# Mutations in a minibinder against arsenate reductase

The target is arsenate reductase from Pseudomonadota.

Target sequence: MITVYGIKNCDTCRNALKALKAQGREHSFHDLRADGLSEAEVTRWLQSAGWEKLLNRRGTTWRKLPEAEREDLDEGKVKRLMLEQPTLIKRPVFEVSGEVVVGFDAAAKERLEKLCAG

Starting binder sequence: GLPNMKVEFTVKRKGLPDMDVVFEMVDDKFSIEVTADSIKEEDIEKAINLIIDKLLEEVEKRGVKGFDEYMDDNEDQFFEKLKRQLRKFLN

Backbone model:
Amino acid sequence: MITVYGIKNCDTCRNALKALKAQGREHSFHDLRADGLSEAEVTRWLQSAGWEKLLNRRGTTWRKLPEAEREDLDEGKVKRLMLEQPTLIKRPVFEVSGEVVVGFDAAAKERLEKLCAG
Amino acid sequence: GLPNMKVEFTVKRKGLPDMDVVFEMVDDKFSIEVTADSIKEEDIEKAINLIIDKLLEEVEKRGVKGFDEYMDDNEDQFFEKLKRQLRKFLN
């Protein structure tokens, strides 16, 4: 069982869900906007992947943060920002067999294959 | 959905070539084209960010609602398309 966290309208999330379906892999989707985000979820992802890997700096939400909010980053500050603005989390996030995979690039796809084979 | 629109601009930054950008939104699909002289691979990410920042500014001037969220939802697609466009001009 794979849990996919993301945004319904996100192209990368849609591609990930299509790939899992085409592979016949059982999964569920958690929409960060519609279904919410808990502190427990963010804490698990931060502990597993680290805040530098989890933080989305590409999107409009990051670009429009006040400069002071983008400076002196640490896990605690990033956690607060993510809980306030979930689009600051790179997506999709996969949870499978107690492991966390962030994103859907070639490295993430390879990691998922290894986890699903075991 | 977003309105159909065409946005054209040039990005100028010391140390980078001038980058002419054409952005178009038609029926909730976008295209983006970049024309530049030679660019270094090490400068591509900086160029992408400058283009995105300028695009956000230009769309905001037009009073278009919802573009910030659209960009947020599709940031990887914007980055990948811009990277592909700029890589055509690697020296």
């Amino acid at each position: 069982m794979i849990t996919v966290y993301g945004i319904k309208n996100c192209d990368t999330c849609r591609n990930a869900l299509k790939a899992l379906k085409a592979q016949g892999r059982e999964h569920s989707f958690h929409d960060l906007r519609a279904d919410g985000l808990s502190e427990a979820e963010v804490t698990r992802w931060l502990q597993s992947a680290g805040w530098e890997k989890l933080l989305n700096r590409r999107g409009t939400t990051w670009r429009k943060l006040p400069e002071a909010e983008r400076e002196d980053l640490d896990e605690g500050k990033v956690k607060r920002l993510m809980l306030e603005q979930p689009t600051l989390i790179k997506r999709p996030v996969f949870e499978v067999s107690g492991e966390v995979v962030v994103g859907f690039d070639a490295a993430a796809k390879e990691r998922l294959e290894k986890l699903c084979a075991g | 959905g977003l309105p159909n629109m065409k946005v054209e601009f040039t990005v100028k930054r010391k140390g980078l070539p001038d980058m002419d950008v054409v952005f178009e939104m038609v029926d909730d699909k976008f295209s983006i084209e970049v024309t530049a002289d030679s660019i270094k691979e090490e400068d591509i990410e900086k160029a992408i960010n400058l283009i995105i920042d300028k695009l956000l500014e230009e769309v905001e001037k037009r009073g278009v609602k919802g573009f910030d969220e659209y960009m947020d939802d599709n940031e990887d697609q914007f980055f990948e398309k811009l990277k592909r466009q700029l890589r055509k001009f690697l020296n």

Every structure and outcome here is a computed prediction, untested by experiment.

## D to G at position 53

Should we worry that D to G at position 53 might harm binding? Yes, binding is predicted to worsen relative to the starting design, our first template. In the binder's first helix, D53 forms a salt bridge with target R63, which glycine hardly reaches. Binder D72 also loses its hydrogen bonds to target T61. The missing charge and glycine's low helix propensity may both contribute, and D53 stays.

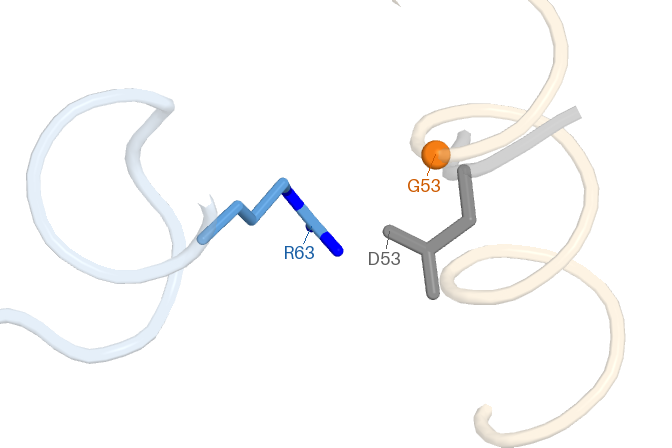
D to G at position 53, with the old side chain gray, the new residue orange and target R63 blue. Each close-up shows one of several predicted models, with close polar atoms joined by dashes; the description keeps to bonds found in a majority of the models.

## D to N at position 73

True or false: D to N at position 73 favors binding. True, according to the prediction. This second-helix residue gives up a salt bridge with target R33, settles against target N9 and C10, and makes a backbone-to-backbone hydrogen bond with target D11. A neutral amide may sit more comfortably near that acidic residue. This design becomes the template.

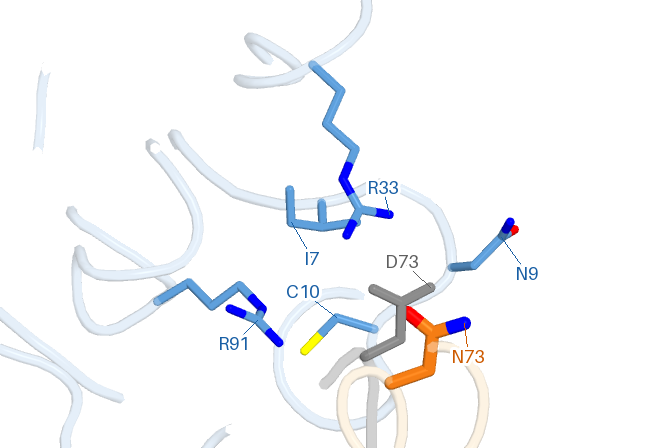
D to N at position 73, among target I7, N9, C10, R33 and R91.

## E to D at position 75

Is E to D at position 75 positive, negative or null for predicted affinity? Null, most likely. From the second helix, the shorter acid retains the hydrogen bond to target N56 and the salt bridge with target R91, while adding contact with target R58 and G59. Either length seems to fit, and the template keeps E75.

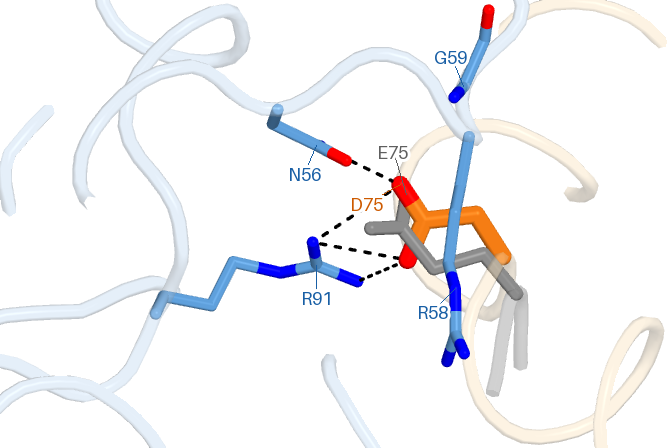
E to D at position 75, with target N56, R58, G59 and R91.

## L to F at position 56

Suppose we introduce L to F at position 56: what happens to binding? Predicted binding falls sharply. Leucine in the first helix rests against target T60, whereas phenylalanine lies against target K64 instead. The ring may be too bulky for leucine's place, so L56 remains.

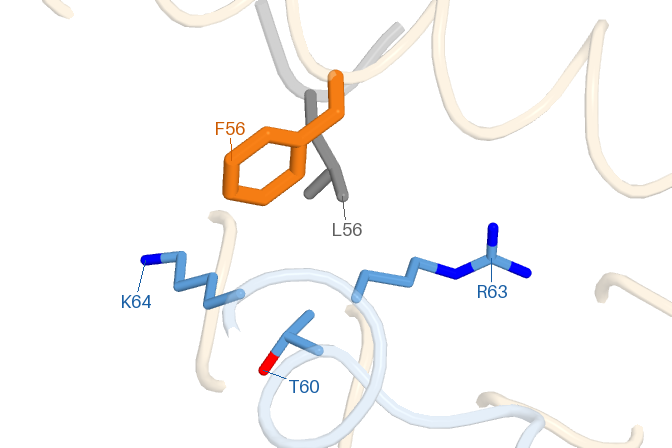
L to F at position 56, near target T60, R63 and K64.

## N to S at position 49 and E to S at position 69

Do N to S at position 49 and E to S at position 69 together push affinity up or down? Far down, in the prediction. In the first helix, S49 keeps hydrogen bonding to target R63, as asparagine does. In the second, S69 loses the salt bridge with target R33 and finds no steady partner. This design cannot separate the two effects, and neither mutation is kept.

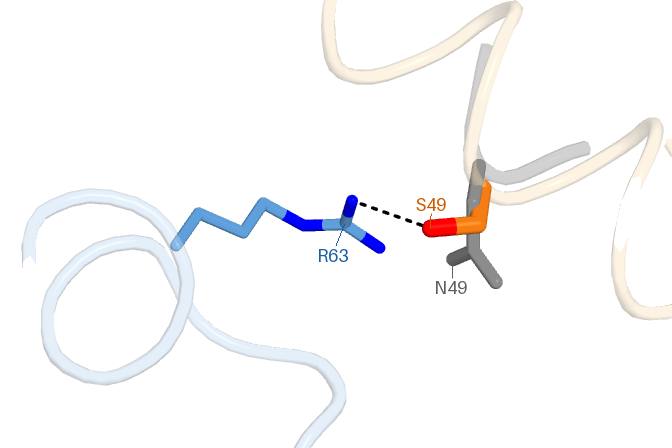
N to S at position 49, beside target R63.

## N to R at position 74

Is there reason to fear N to R at position 74? No, it is predicted to enhance binding. Both asparagine and arginine only graze target D11 from the second helix, and binder M71 loses its packing against target T60, so the contacts do not explain the gain. R74 joins N73 in the template.

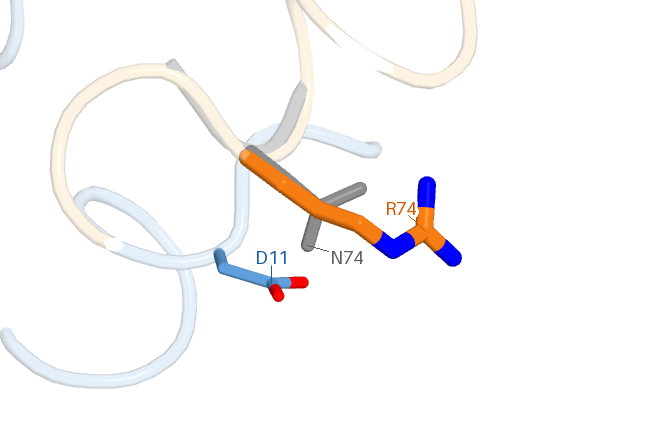
N to R at position 74, near target D11.

## M to F at position 71 and E to D at position 80

True or false: M to F at position 71, together with E to D at position 80, favors binding. True, as modelled. Both lie in the second helix. Where methionine only brushes target T60, phenylalanine lies against target G59 and T60, while shortening residue 80 removes a marginal contact with target R58. A flat ring plausibly suits the exposed backbone at a glycine, but neither mutation is tried alone here. Both enter the template.

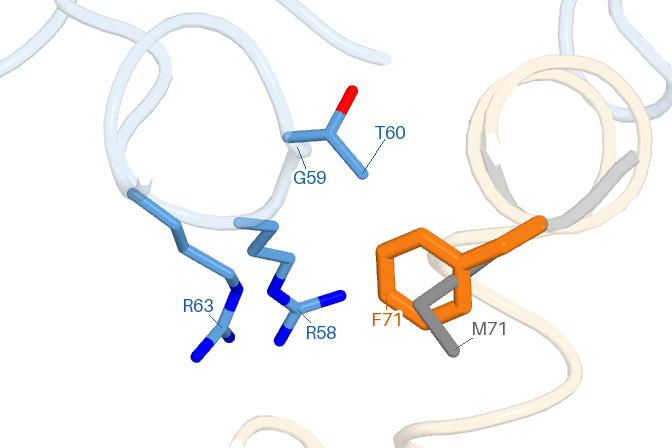
M to F at position 71, with target R58, G59, T60 and R63.

## N to D at position 49

How would you rate N to D at position 49: positive, negative or null? Most likely null for computed affinity. Asparagine hydrogen bonds to target R63, and aspartate offers a salt bridge and a backbone hydrogen bond instead. The cost of stripping water from a charge may cancel the added attraction. The template keeps N49.

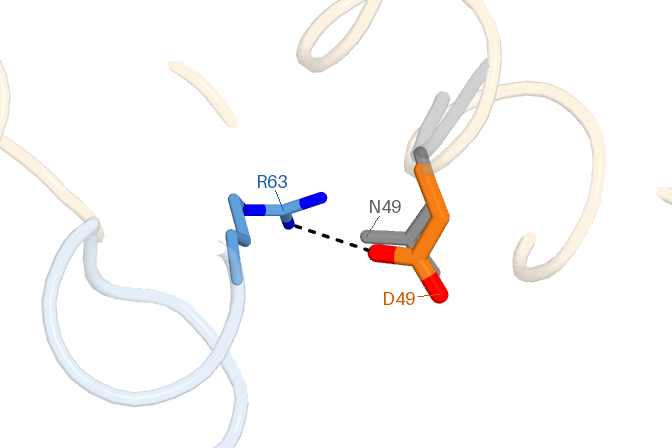
N to D at position 49, beside target R63.

## E to S at position 75 and D to L at position 76

What happens if we introduce E to S at position 75 along with D to L at position 76? Binding is predicted to decrease. S75 loses the hydrogen bond to target N56 and the salt bridge with target R91, and scarcely reaches target R58. Its helical neighbour L76 leans on target R58, but lacks aspartate's salt bridge to it and hydrogen bond to target T12. Either mutation could be responsible, and both are dropped.

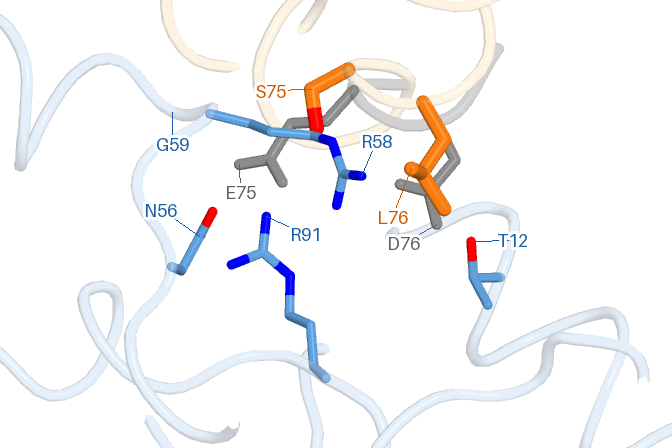
E to S at position 75 and D to L at position 76, with target T12, N56, R58, G59 and R91.

## D to Y at position 72

Which way does D to Y at position 72 move affinity? Down, by a large predicted margin. From the second helix, aspartate hydrogen bonds to the backbone and side chain of target T60. Tyrosine abandons those bonds and lies against target I7, R33, T87 and R91. Broader contact apparently cannot replace a compact polar fit, and D72 stays.

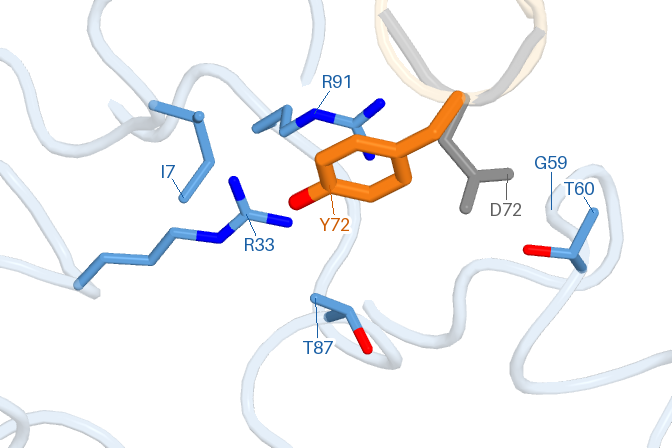
D to Y at position 72, among target I7, R33, G59, T60, T87 and R91.

## L to F at position 56, alongside F71

Should L to F at position 56 worry us on the present template? Yes, binding is again expected to worsen, though less severely. This time phenylalanine keeps leucine's contact with target T60, but binder F71 loses its own. The two rings may compete for space, again suggesting too much bulk at position 56. Leucine is retained.

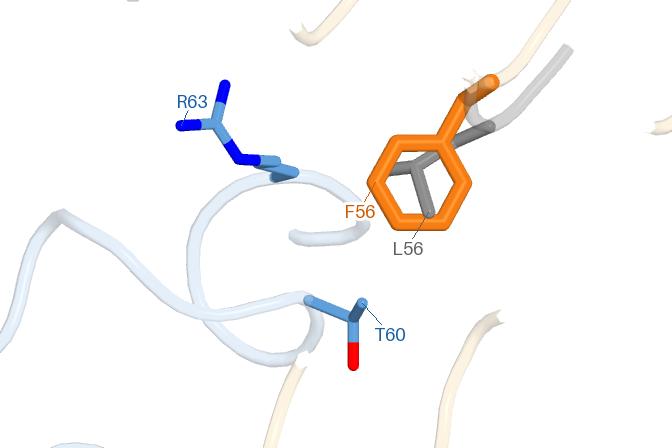
L to F at position 56, near target T60 and R63.

## E to L at position 75

True or false: E to L at position 75 favors binding. False; predicted binding is about the same. Leucine preserves the packing against target R58 and G59 while giving up the polar bonds to target N56 and R91. Those bonds may bring little net benefit, or nonpolar contact may make up for them. The template is unchanged.

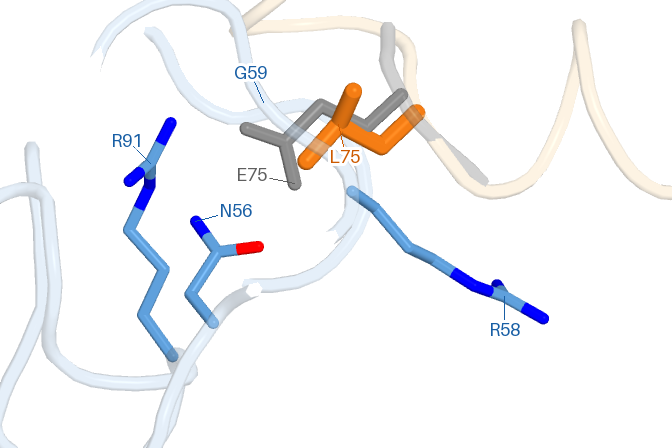
E to L at position 75, with target N56, R58, G59 and R91.

## F to Q at position 79

Would you call F to Q at position 79 positive, negative or null? Most likely negative for modelled affinity. Both side chains reach from the second helix to rest on target R58. An aromatic face probably suits arginine better than an amide does, offering a broad surface and possible cation–π attraction. F79 stays.

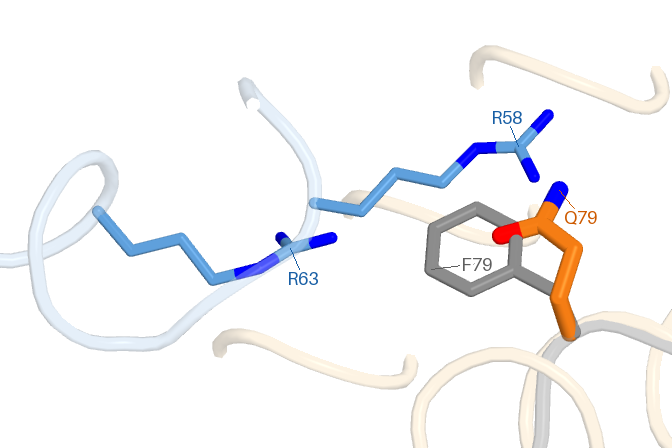
F to Q at position 79, near target R58 and R63.

## F to V at position 71

Say we make F to V at position 71: how does binding respond? It decreases in the prediction. Valine still meets target T60 but no longer covers target G59, and it is also less suited to a helix. This single mutation supports a role for the ring, which the template retains.

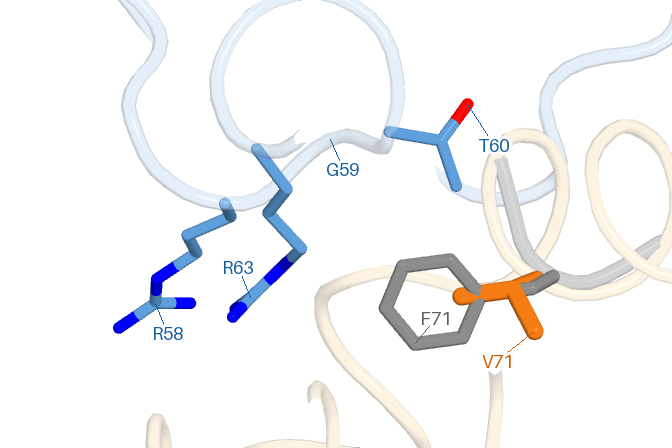
F to V at position 71, with target R58, G59, T60 and R63.

## I to H at position 52

In your view, does I to H at position 52 raise or lower affinity? It greatly lowers predicted affinity. Both residues lie against target R63 from the first helix, but nearby contacts shift, and binder E75 comes away from target G59. A polar ring may match arginine's hydrocarbon stem less well than isoleucine does. I52 stays.

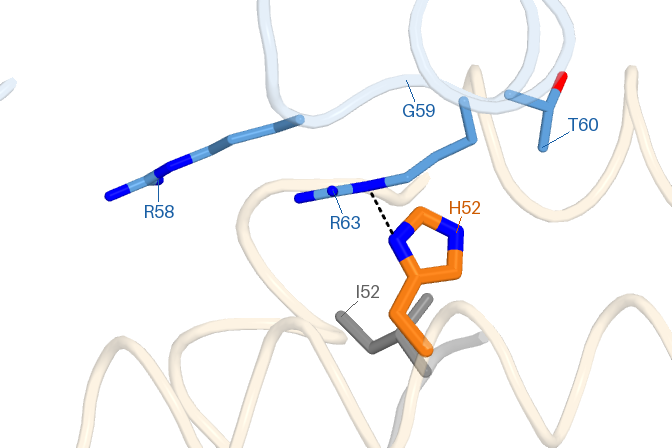
I to H at position 52, among target R58, G59, T60 and R63.

## I to W at position 52

Need we worry that I to W at position 52 might wreck binding? Yes, the prediction is far worse. Isoleucine nestles against target R63, but the tryptophan design yields no reliable bound arrangement, so its contacts cannot be read. Together with histidine, it suggests that this position needs a compact aliphatic shape. The template stands.

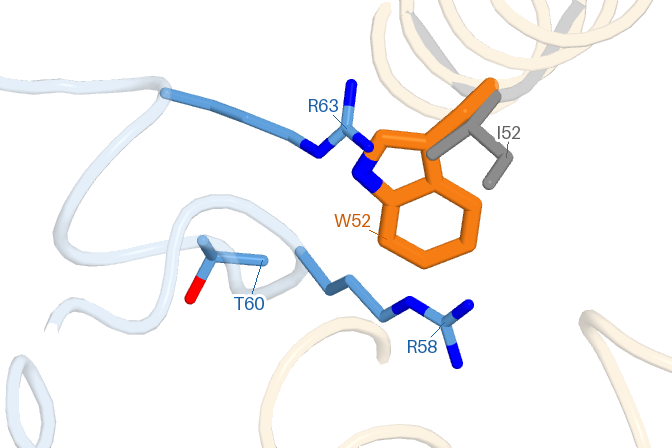
I to W at position 52, laid onto the template's pose with target R58, T60 and R63.

## N to S at position 49

True or false: N to S at position 49, by itself, favors binding. False; it is predicted to disfavor binding. Serine still hydrogen bonds to target R63 and even adds a backbone hydrogen bond, so the contacts leave the loss unexplained. It may also have contributed to the earlier decline with S69, though that template differs. N49 remains.

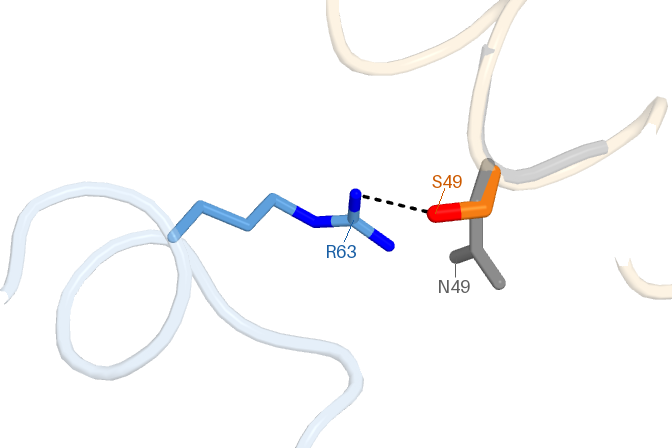
N to S at position 49, next to target R63.

## D to W at position 68

Positive, negative or null: where does D to W at position 68 fall? Negative for predicted affinity, most likely. In the second helix, aspartate touches target T60 and forms a salt bridge with target K64. Tryptophan touches both but cannot pair with the lysine's charge, which probably accounts for the loss. D68 stays.

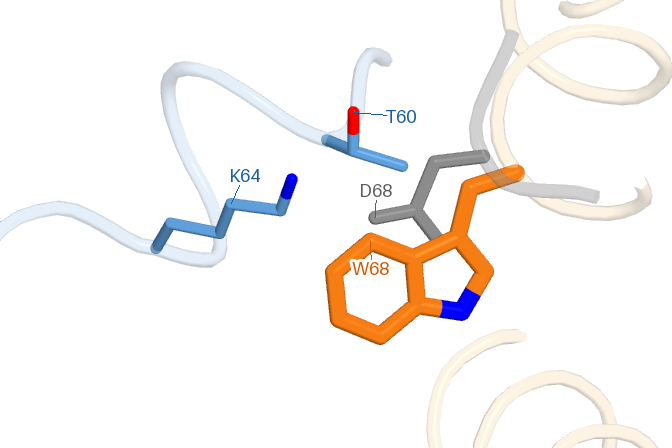
D to W at position 68, near target T60 and K64.

## D to S at position 68 and D to S at position 72

Would D to S at position 68 and D to S at position 72 send affinity up or down? Down, as computed. S68 loses the salt bridge with target K64 and only skims the surface. S72 retains hydrogen bonds to target T60 and R91, but loses the packing against T60 and the bond to its backbone. Either loss could matter, and neither mutation is kept.

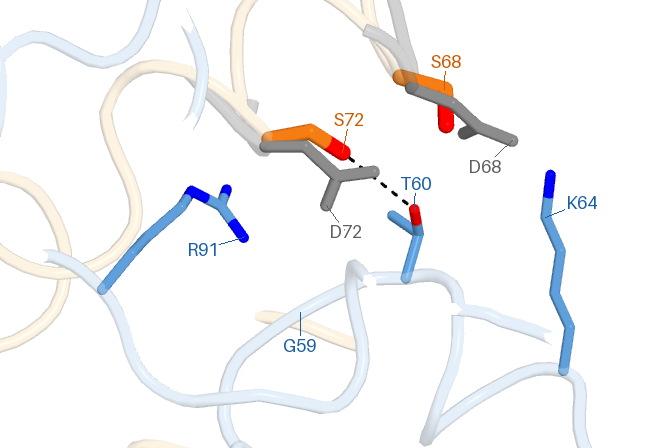
D to S at positions 68 and 72, with target G59, T60, K64 and R91.

## The best design and what the target wants

The best design carries M to F at position 71, D to N at position 73, N to R at position 74 and E to D at position 80. It is predicted to bind far better than the start, with a confidently modelled interface.

Final binder sequence: GLPNMKVEFTVKRKGLPDMDVVFEMVDDKFSIEVTADSIKEEDIEKAINLIIDKLLEEVEKRGVKGFDEYFDNREDQFFDKLKRQLRKFLN

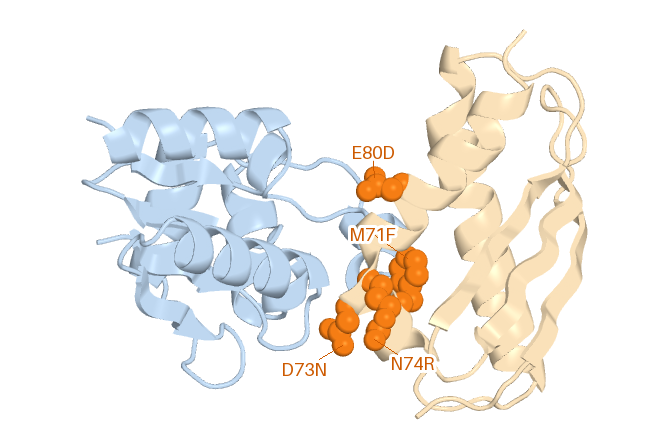
The final complex, with the target pale blue, the binder pale orange and side chains that differ from the start as orange spheres.

What, then, does this target want? The predictions favor two binder helices that present acids to its basic side chains and closely fitting nonpolar groups to the stretch from target R58 to R63. On the binder's first helix, they favor asparagine or aspartate at 49, isoleucine at 52 and aspartate at 53, all facing target R63, with leucine at 56 against target T60.

On the second helix, they favor aspartate at 68 for target K64 and at 72 for target T60. Aspartate at 76, facing target T12 and R58, probably helps too, although no design isolates it. Phenylalanine suits both 71, over target G59 and T60, and 79, against target R58. Neutral asparagine is preferred at 73, beside target N9 to D11. Arginine at 74 is favored for unclear reasons, and the separate effect of binder D80 is unknown. Position 75 accepts glutamate, aspartate or leucine.

The predictions argue against rings at 52, 56, 68 and 72, glycine at 53, serine at 49 or at 68 and 72 together, and smaller replacements for the rings at 71 and 79. They favor a side chain whose size and chemistry fit its position over one that merely touches more of the target.